# Shaping a minibinder for a bacterial hemerythrin HHE domain protein

The target was a bacterial hemerythrin HHE cation binding domain protein.

Target sequence: MSAGQIPAGHEPVQSFADCHTGIVQVLNGLGELPALLASAHKAQAVAGQVDTFFQQVIVLHHREEEDDLFPAVLASATAGEERDEVERLIARLTSEHRQLEASFHRLLPAIEMIRHGALAPLDRADVAGLVREYLAHASFEEAIFLPKAHAILGRNSDHMAALGLSLHIRHASEDVRRRFGSV

Starting minibinder: VETPAERLRRRLENGEIDPDEVKRALFRYFDRLVDRLLRLYRRILRLRGDGDPDRARALFEQFLRLYKRFVRFHREMVEVLEEIERRRRR

Modelled complex:
């Protein structure tokens, strides 16, 4: 038996100091928690806004374009080169609607979880890609298609008027159901 | 001539029909008008600009006449529905 030797490096007072270091690290985390919760609540709100916006605004907007606007522009276009160009533009915009809707639906499970306060992985590149693609879609439509649509429809006052009235009918129907259609 | 909404309001005021029956009838009329208008819209679009202009104008005038009935009915429908909700809040 080694006479009276205690392993070097054992120091009971240092154990208490090491314990305090661990306690302080945890307390620093506690001190950060209020700001992290504020960020988490903001993420919940943004996820809810995105989910509602997609379900109630984007999908309806795409439907109005495909069911009302695009057919009216196509019907008003002069046969030949103008109509062929309108057909190509409509086909592109419609394809982009499907791609954007599919991309959103891939993110939707995570967005729904975050909206309700759960932790869900949300890939930064997938989100940035969807945002960039939608902005490009909207910019192309505003810069190229809508000015052409306005010029073409302007030559057919009955189609322009019918489109405007059809949109009013659709919006009135949505309003009545929202205000009075619940049990 | 009395409109469908005016008839329903009169019957409601006379106790001949209850509020839930009025709401269902109003929505039935509203949905029928909407369906007819959207069918006419699609027919107008099928008449391309190089077709018979007299037929295109007649179809558009038919659409406008039905739209005017829709606007009147919609206004009257909302008035009746708002009255029903006011009575339920009493």
């Amino acid at each position: 038996m080694s006479a009276g030797q205690i392993p070097a490096g054992h120091e009971p007072v240092q154990s208490f100091a090491d314990c305090h270091t661990g306690i302080v690290q945890v307390l620093n985390g506690l001190g950060e928690l209020p700001a992290l919760l504020a960020s988490a609540h903001k993420a919940q709100a943004v996820a809810g806004q995105v989910d509602t916006f997609f379900q109630q605004v984007i999908v309806l907007h795409h439907r109005e374009e495909e069911d009302d606007l695009f057919p009216a522009v196509l019907a008003s276009a002069t046969a030949g080169e103008e109509r062929d160009e309108v057909e190509r533009l409509i086909a592109r915009l419609t394809s982009e609607h499907r791609q954007l809707e599919a991309s959103f639906h891939r993110l939707l499970p995570a967005i729904e979880m975050i909206r309700h306060g759960a932790l869900a992985p949300l890939d930064r590149a997938d989100v940035a890609g969807l945002v960039r693609e939608y902005l490009a879609h909207a910019s192309f439509e505003e810069a190229i298609f809508l000015p052409k649509a306005h010029a073409i429809l302007g030559r057919n006052s009955d189609h322009m008027a019918a489109l405007g009235l059809s949109l009013h009918i659709r919006h009135a129907s949505e309003d009545v159901r929202r205000r009075f259609g619940s049990v | 001539v009395e409109t469908p909404a005016e008839r329903l309001r009169r019957r409601l005021e006379n106790g001949e029909i209850d509020p839930d029956e009025v709401k269902r009838a109003l929505f039935r009329y509203f949905d029928r008008l909407v369906d007819r208008l959207l069918r006419l819209y699609r027919r107008i679009l099928r008449l391309r600009g190089d077709g018979d202009p007299d037929r295109a104008r007649a179809l558009f005038e038919q659409f406008l006449r039905l739209y005017k009935r829709f606007v009147r009915f919609h206004r009257e429908m909302v008035e009746v529905l708002e009255e029903i909700e006011r009575r339920r809040r009493r």

All structures and binding outcomes described here were computed, and none was measured.

## The aromatic residues of helices 2 and 3

The first design, V34I/Y41M in binder helix 2, was predicted to bind more weakly than the starting sequence, which remained the baseline. I34 met target I169 just as valine had. M41 stayed against target D68, A162 and S166, but lost the tyrosine's contact with L163 and its hydrogen bond to the D68 backbone. Methionine has no hydroxyl to donate that bond, making Y41M the likelier cause, although the edits were not separated.

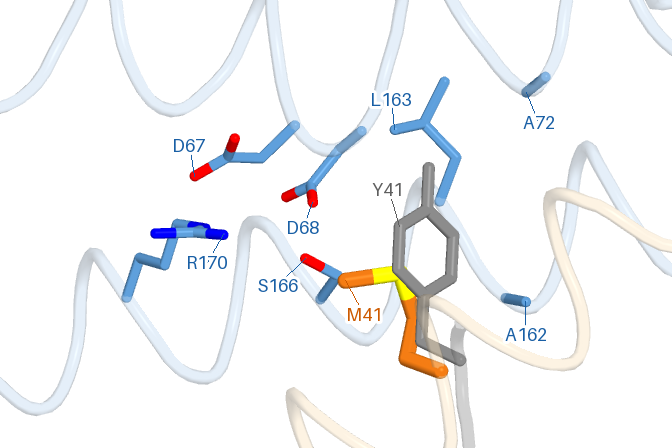
Y41M, with the old side chain in gray, the new one in orange, and target residues including D68, A162, L163 and S166 in blue. Throughout, dashed lines are the polar contacts of just the one model drawn; the text counts only contacts that most of the models share.

Y41I/I44Q/Y67V/E82W was predicted to be severely damaging. No reliable bound arrangement emerged, so only the old contacts offered clues. Besides removing Y41, the design put a polar residue where I44 had touched target A162, shortened the side chain covering target L165 and I169, and removed the charge paired with target R179. Any of these could have contributed.

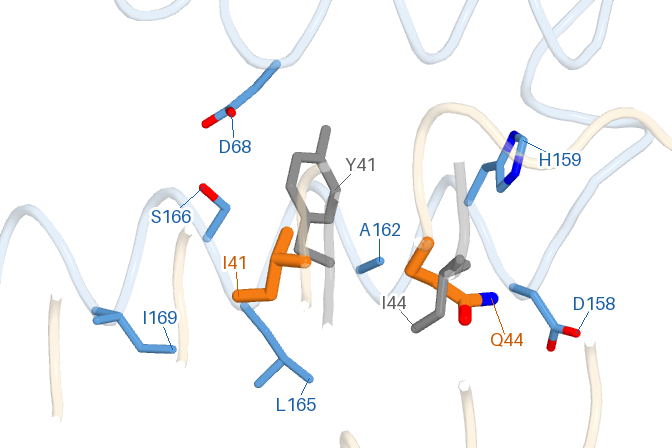
Y41I and I44Q near target D68, H159, A162 and S166.

With L37F/Y41K/F63N, the binder was predicted to bind far more weakly. Some new contacts looked attractive: F37 spread across target L165, S166 and I169, while K41 formed salt bridges to target E64 and D68 and a hydrogen bond to S166. On helix 3, however, N63 hardly reached target A162 and L165, which phenylalanine had covered. The added polar pairs may have been poor compensation for the rings at 41 and 63, since burying polar groups means stripping away their water.

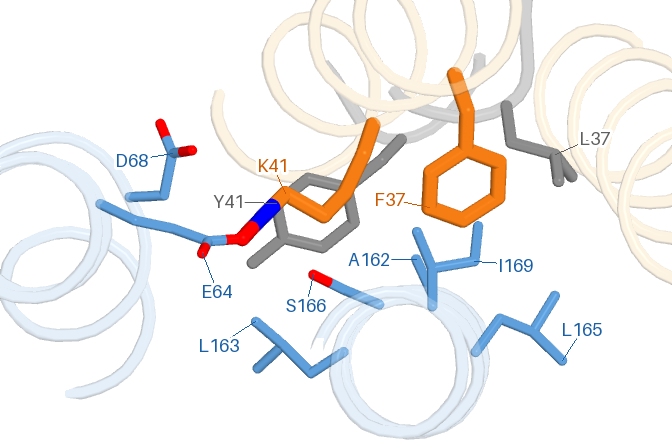
Y41K and L37F with target E64, D68, L165, S166 and I169.

F27L/F70R was also predicted to be highly damaging, leaving the starting baseline in place. F27 had rested on target V176, R177 and F180, and F70 on target I169 and A172. Leucine offers less surface than phenylalanine, and arginine brings charge to a nonpolar patch. Both were plausible liabilities, but the modelled complex was too uncertain to show what either did.

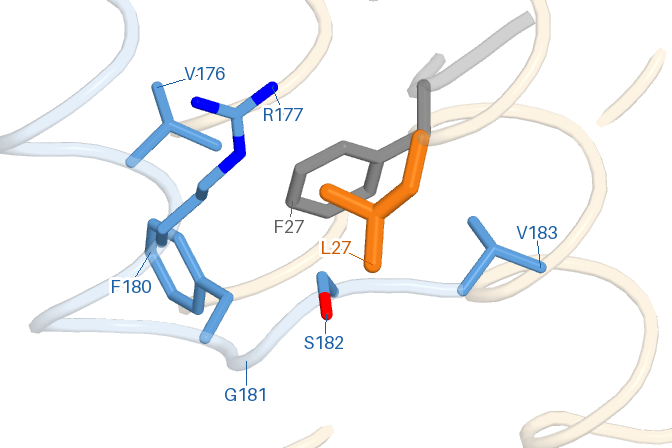
F27L beside target V176, R177 and F180.

## The ends of helix 2

R48M/G49Y, at the C-terminal end of helix 2, was predicted to be advantageous and became the baseline. Binder R48 had sat near the like charge of target R83, whereas neutral M48 lay against target A75, S76 and H159. Glycine 49 had made no lasting contact, but tyrosine reached target L74, A75 and R83, and its backbone accepted a hydrogen bond from R83. Relief of repulsion and the added surface could both have helped. The gain came even though binder Y41 lost its hold on target D68 in this model.

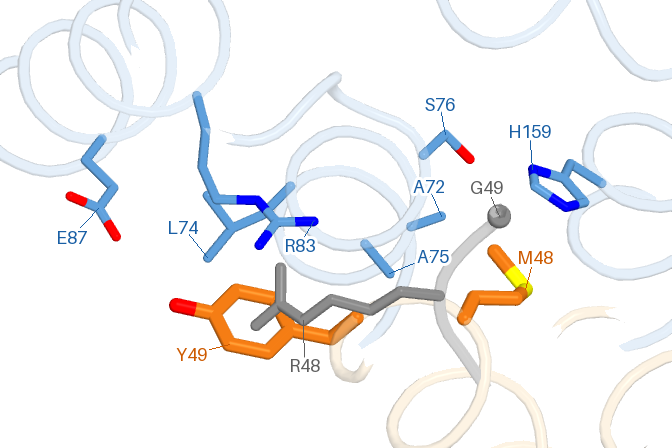
R48M and G49Y among target L74, A75, S76, R83 and H159.

The next design, D31K/L45I/Y49E, was predicted to bind much more weakly than this new baseline. It could not be placed on the target with any certainty. D31K turned the salt-bridge partner of target R177 into a like charge, L45I changed the branching of a side chain fitted to target P71, A72 and A75, and Y49E removed the newly acquired ring. Their shares of the damage remained unknown.

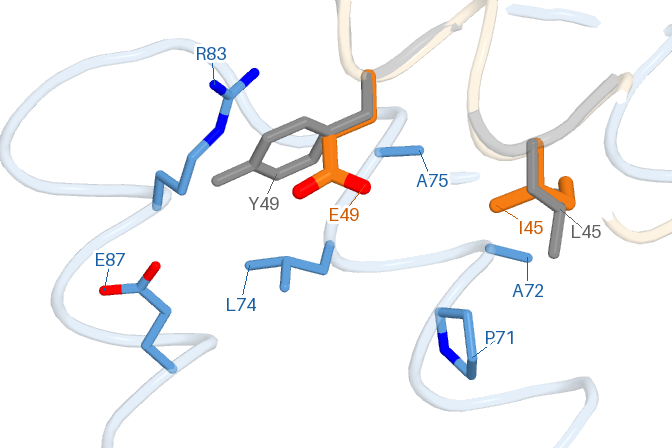
Y49E and L45I with target P71, A72, L74, A75, R83 and E87.

R24L/M77I was predicted to be tolerated, with no clear gain, and was not kept. Near the other end of helix 2, L24 only grazed target V183, which arginine had contacted. Position 77 on helix 3 had no persistent target contact in either the baseline or this design. Neither side chain appeared to carry much of the interface.

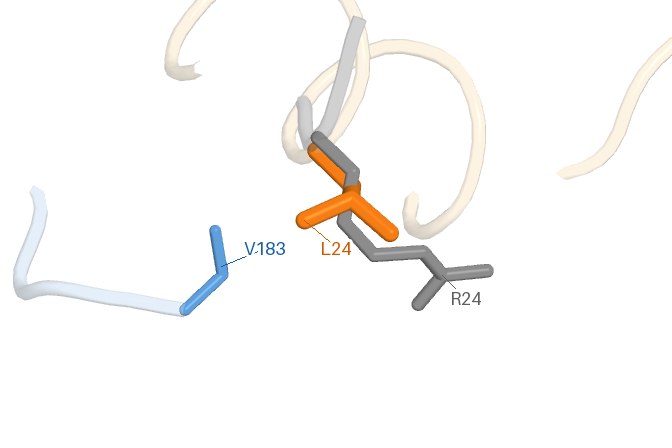
R24L next to target V183.

## The middle of helix 2

L37F/L38Y left predicted binding about the same, so the baseline stood. F37 extended the leucine's contact with target I169 to L165 and S166. Y38 gave up contact with target R170 and instead donated a hydrogen bond to the target S166 backbone. Binder Y41 also regained its bond to target D68. The contacts did not explain why these additions brought no net benefit.

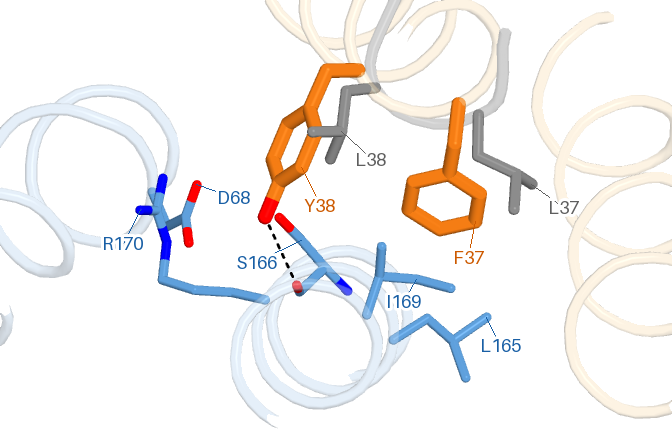
L38Y and L37F facing target L165, S166, I169 and R170.

L37G/L38F/A56S/F73H was predicted to bind more tightly, and all four edits entered the baseline. G37 largely withdrew from target I169, while F38 covered both I169 and R170, where leucine had reached only R170. A phenyl ring suits both an isoleucine and the aliphatic stem of an arginine, and removing the neighboring side chain may have given it room. Binder Y41 recovered its contact and hydrogen bond with target D68. S56 and H73 made no sustained contact with the target, though indirect effects could not be excluded.

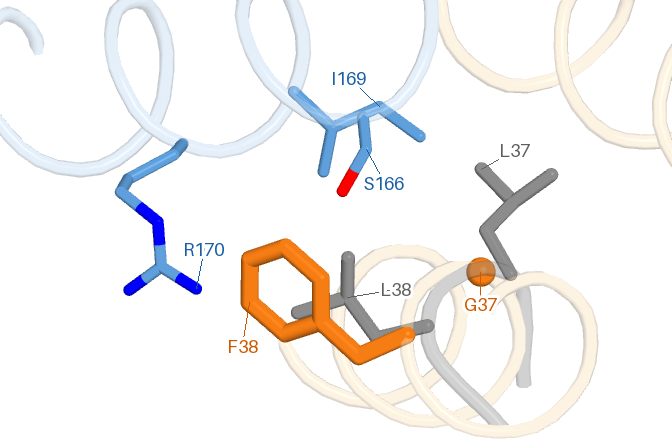
L38F and L37G beside target S166, I169 and R170.

## Around target A75, H159 and A162

F30L/M48G was predicted to be roughly neutral and was not carried forward. L30 retreated from target S173 and V176, and G48 from target A75 and H159. Elsewhere, binder L45 picked up H159 and binder F27 picked up target R177, while F38 shifted toward target D67. Neighbors may therefore have made up for the smaller side chains.

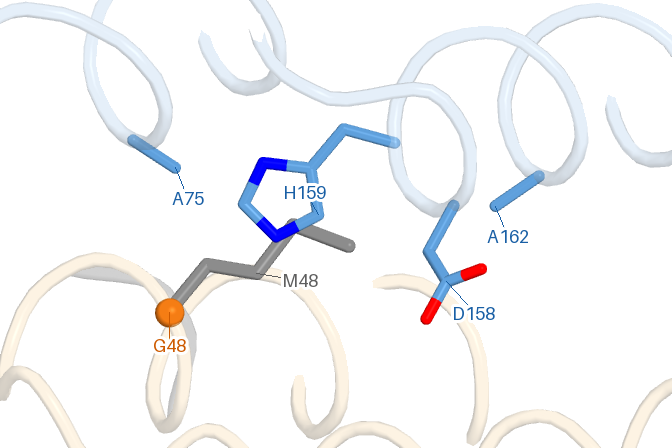
M48G with target A75, D158, H159 and A162.

For Y41M/F70L, the prediction was much weaker binding. M41 kept target A162 and S166 but lost L163 and D68, including the backbone hydrogen bond. L70 still touched target I169 but no longer reached A172. Both edits replaced a ring with a smaller nonpolar side chain, which suggested that hydrophobicity alone was not enough in at least one of these places.

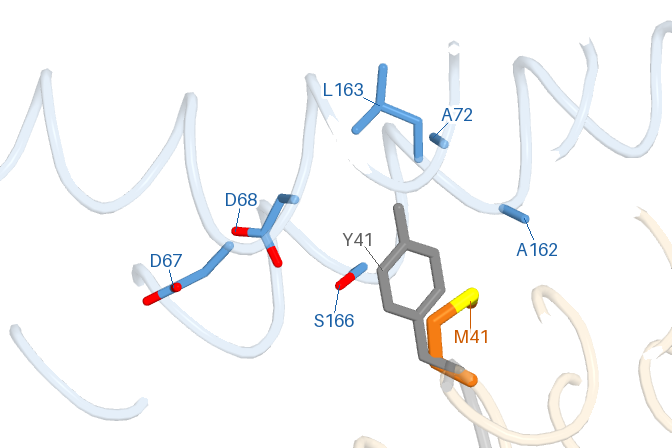
Y41M near target D68, A162, L163 and S166.

Y41H/L45I/M48R/F60L was predicted to be strongly damaging and was likewise discarded. H41 formed a hydrogen bond to target S166 but did not reach D68. I45 retained target P71 while losing A72 and A75, and binder Y49 lost target L74 and its hydrogen bond to R83. R48 contacted target A75, N156 and H159, but returned a positive charge to the R83 region. Since L60 kept the same partners as phenylalanine, the contacts pointed more toward the helix 2 edits, without singling one out.

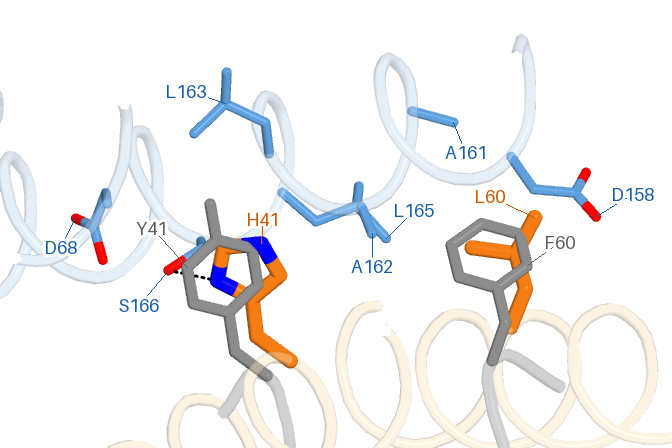
Y41H and F60L with target D68, D158, A161, A162 and S166.

I44T/M48G/L64V was predicted to be advantageous and replaced the baseline. All three residues became smaller and made only glancing contacts: T44 with target H159, G48 with target A75, R83 and H159, and V64 with target L165. The gains appeared elsewhere, as binder L45 reached target H159, binder Y49 formed a hydrogen bond to target E87, and binder F63 met target A162. Trimming may have let these larger residues settle more closely. M48G had brought no gain alongside F30L, so it could not be credited alone.

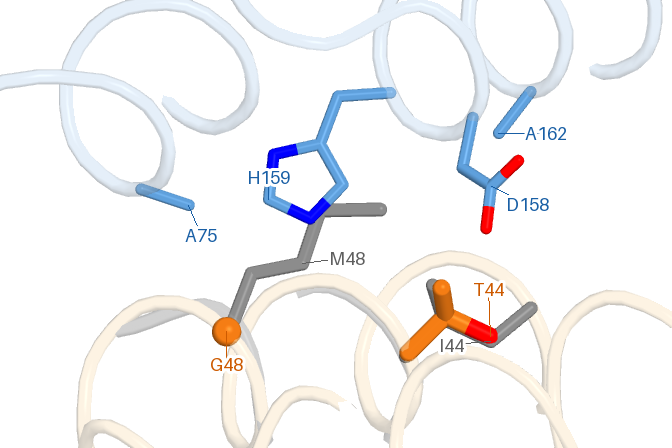
M48G and I44T near target A75, D158, H159 and A162.

## The outer patches near target F180 and P71

K23L/D31W/E82D was predicted to be tolerated, but offered no improvement and was not adopted. L23 lost the lysine's hydrogen bond to the target F180 backbone. W31 exchanged the salt bridge with target R177 for contact along S173 and R177. The shorter D82 preserved its salt bridge with target R179 but no longer touched F180, and neither did binder V78 or E85. This edge seemed adaptable, perhaps because the tryptophan's surface offset the losses.

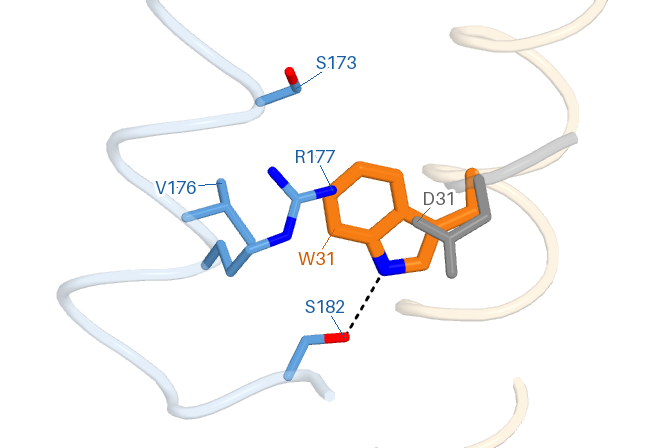
D31W beside target S173, V176, R177 and S182.

L45E/L81I was predicted to bind far more weakly, and the baseline was retained. The design yielded no dependable model of the complex. L45 had nestled among target P71, A72, A75 and H159, a largely nonpolar site where a carboxylate would be costly to bury. That made L45E the stronger suspect, although the milder L81I could also have disturbed contact with target F180.

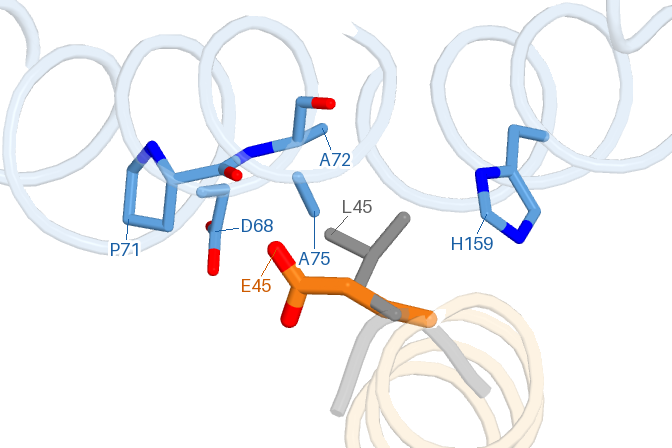
L45E among target D68, P71, A72, A75 and H159.

## What this target wants from a binder

The best design carried L37G/L38F/I44T/R48G/G49Y/A56S/L64V/F73H. It was predicted to bind far more tightly than the starting minibinder, and its interface was modelled with confidence.

Final sequence: VETPAERLRRRLENGEIDPDEVKRALFRYFDRLVDRGFRLYRRTLRLGYDGDPDRSRALFEQFVRLYKRFVRHHREMVEVLEEIERRRRR

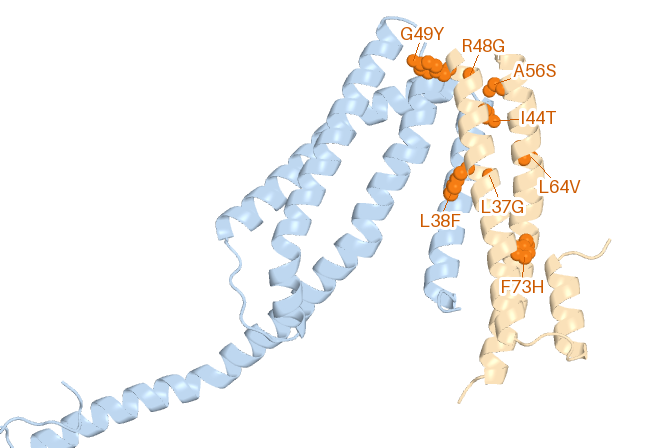
The whole final complex, with the target in pale blue, the binder in pale orange, and side chains that differ from the start as orange spheres.

The predictions favored an aromatic and aliphatic face spread over two helices. On binder helix 2, that meant tyrosine at 41, offering a ring to target A162, L163 and S166 and a hydroxyl to the D68 backbone. It also meant leucine at 45 against target P71, A72 and A75, tyrosine at 49 reaching target L74, R83 and E87, and phenylalanine at 38 over target I169 and R170. Small residues at binder positions 37, 44, 48 and 64 accompanied the gains.

On binder helix 3, F60, F63, Y67 and F70 lined the target helix from D158 to A172. Farther along, binder F27 and L81 supplied nonpolar contact with target F180, while binder D31 and E82 paired with target R177 and R179. That edge accepted some change, including tryptophan at 31 and aspartate at 82.

The predictions disfavored every design that replaced binder Y41, L45 or one of those four helix 3 rings. They also argued against placing charge on the nonpolar patches or positive residues near target R83 and R177. Because the edits always came in groups, these preferences are inferences from combinations, and the worth of any single edit remains uncertain.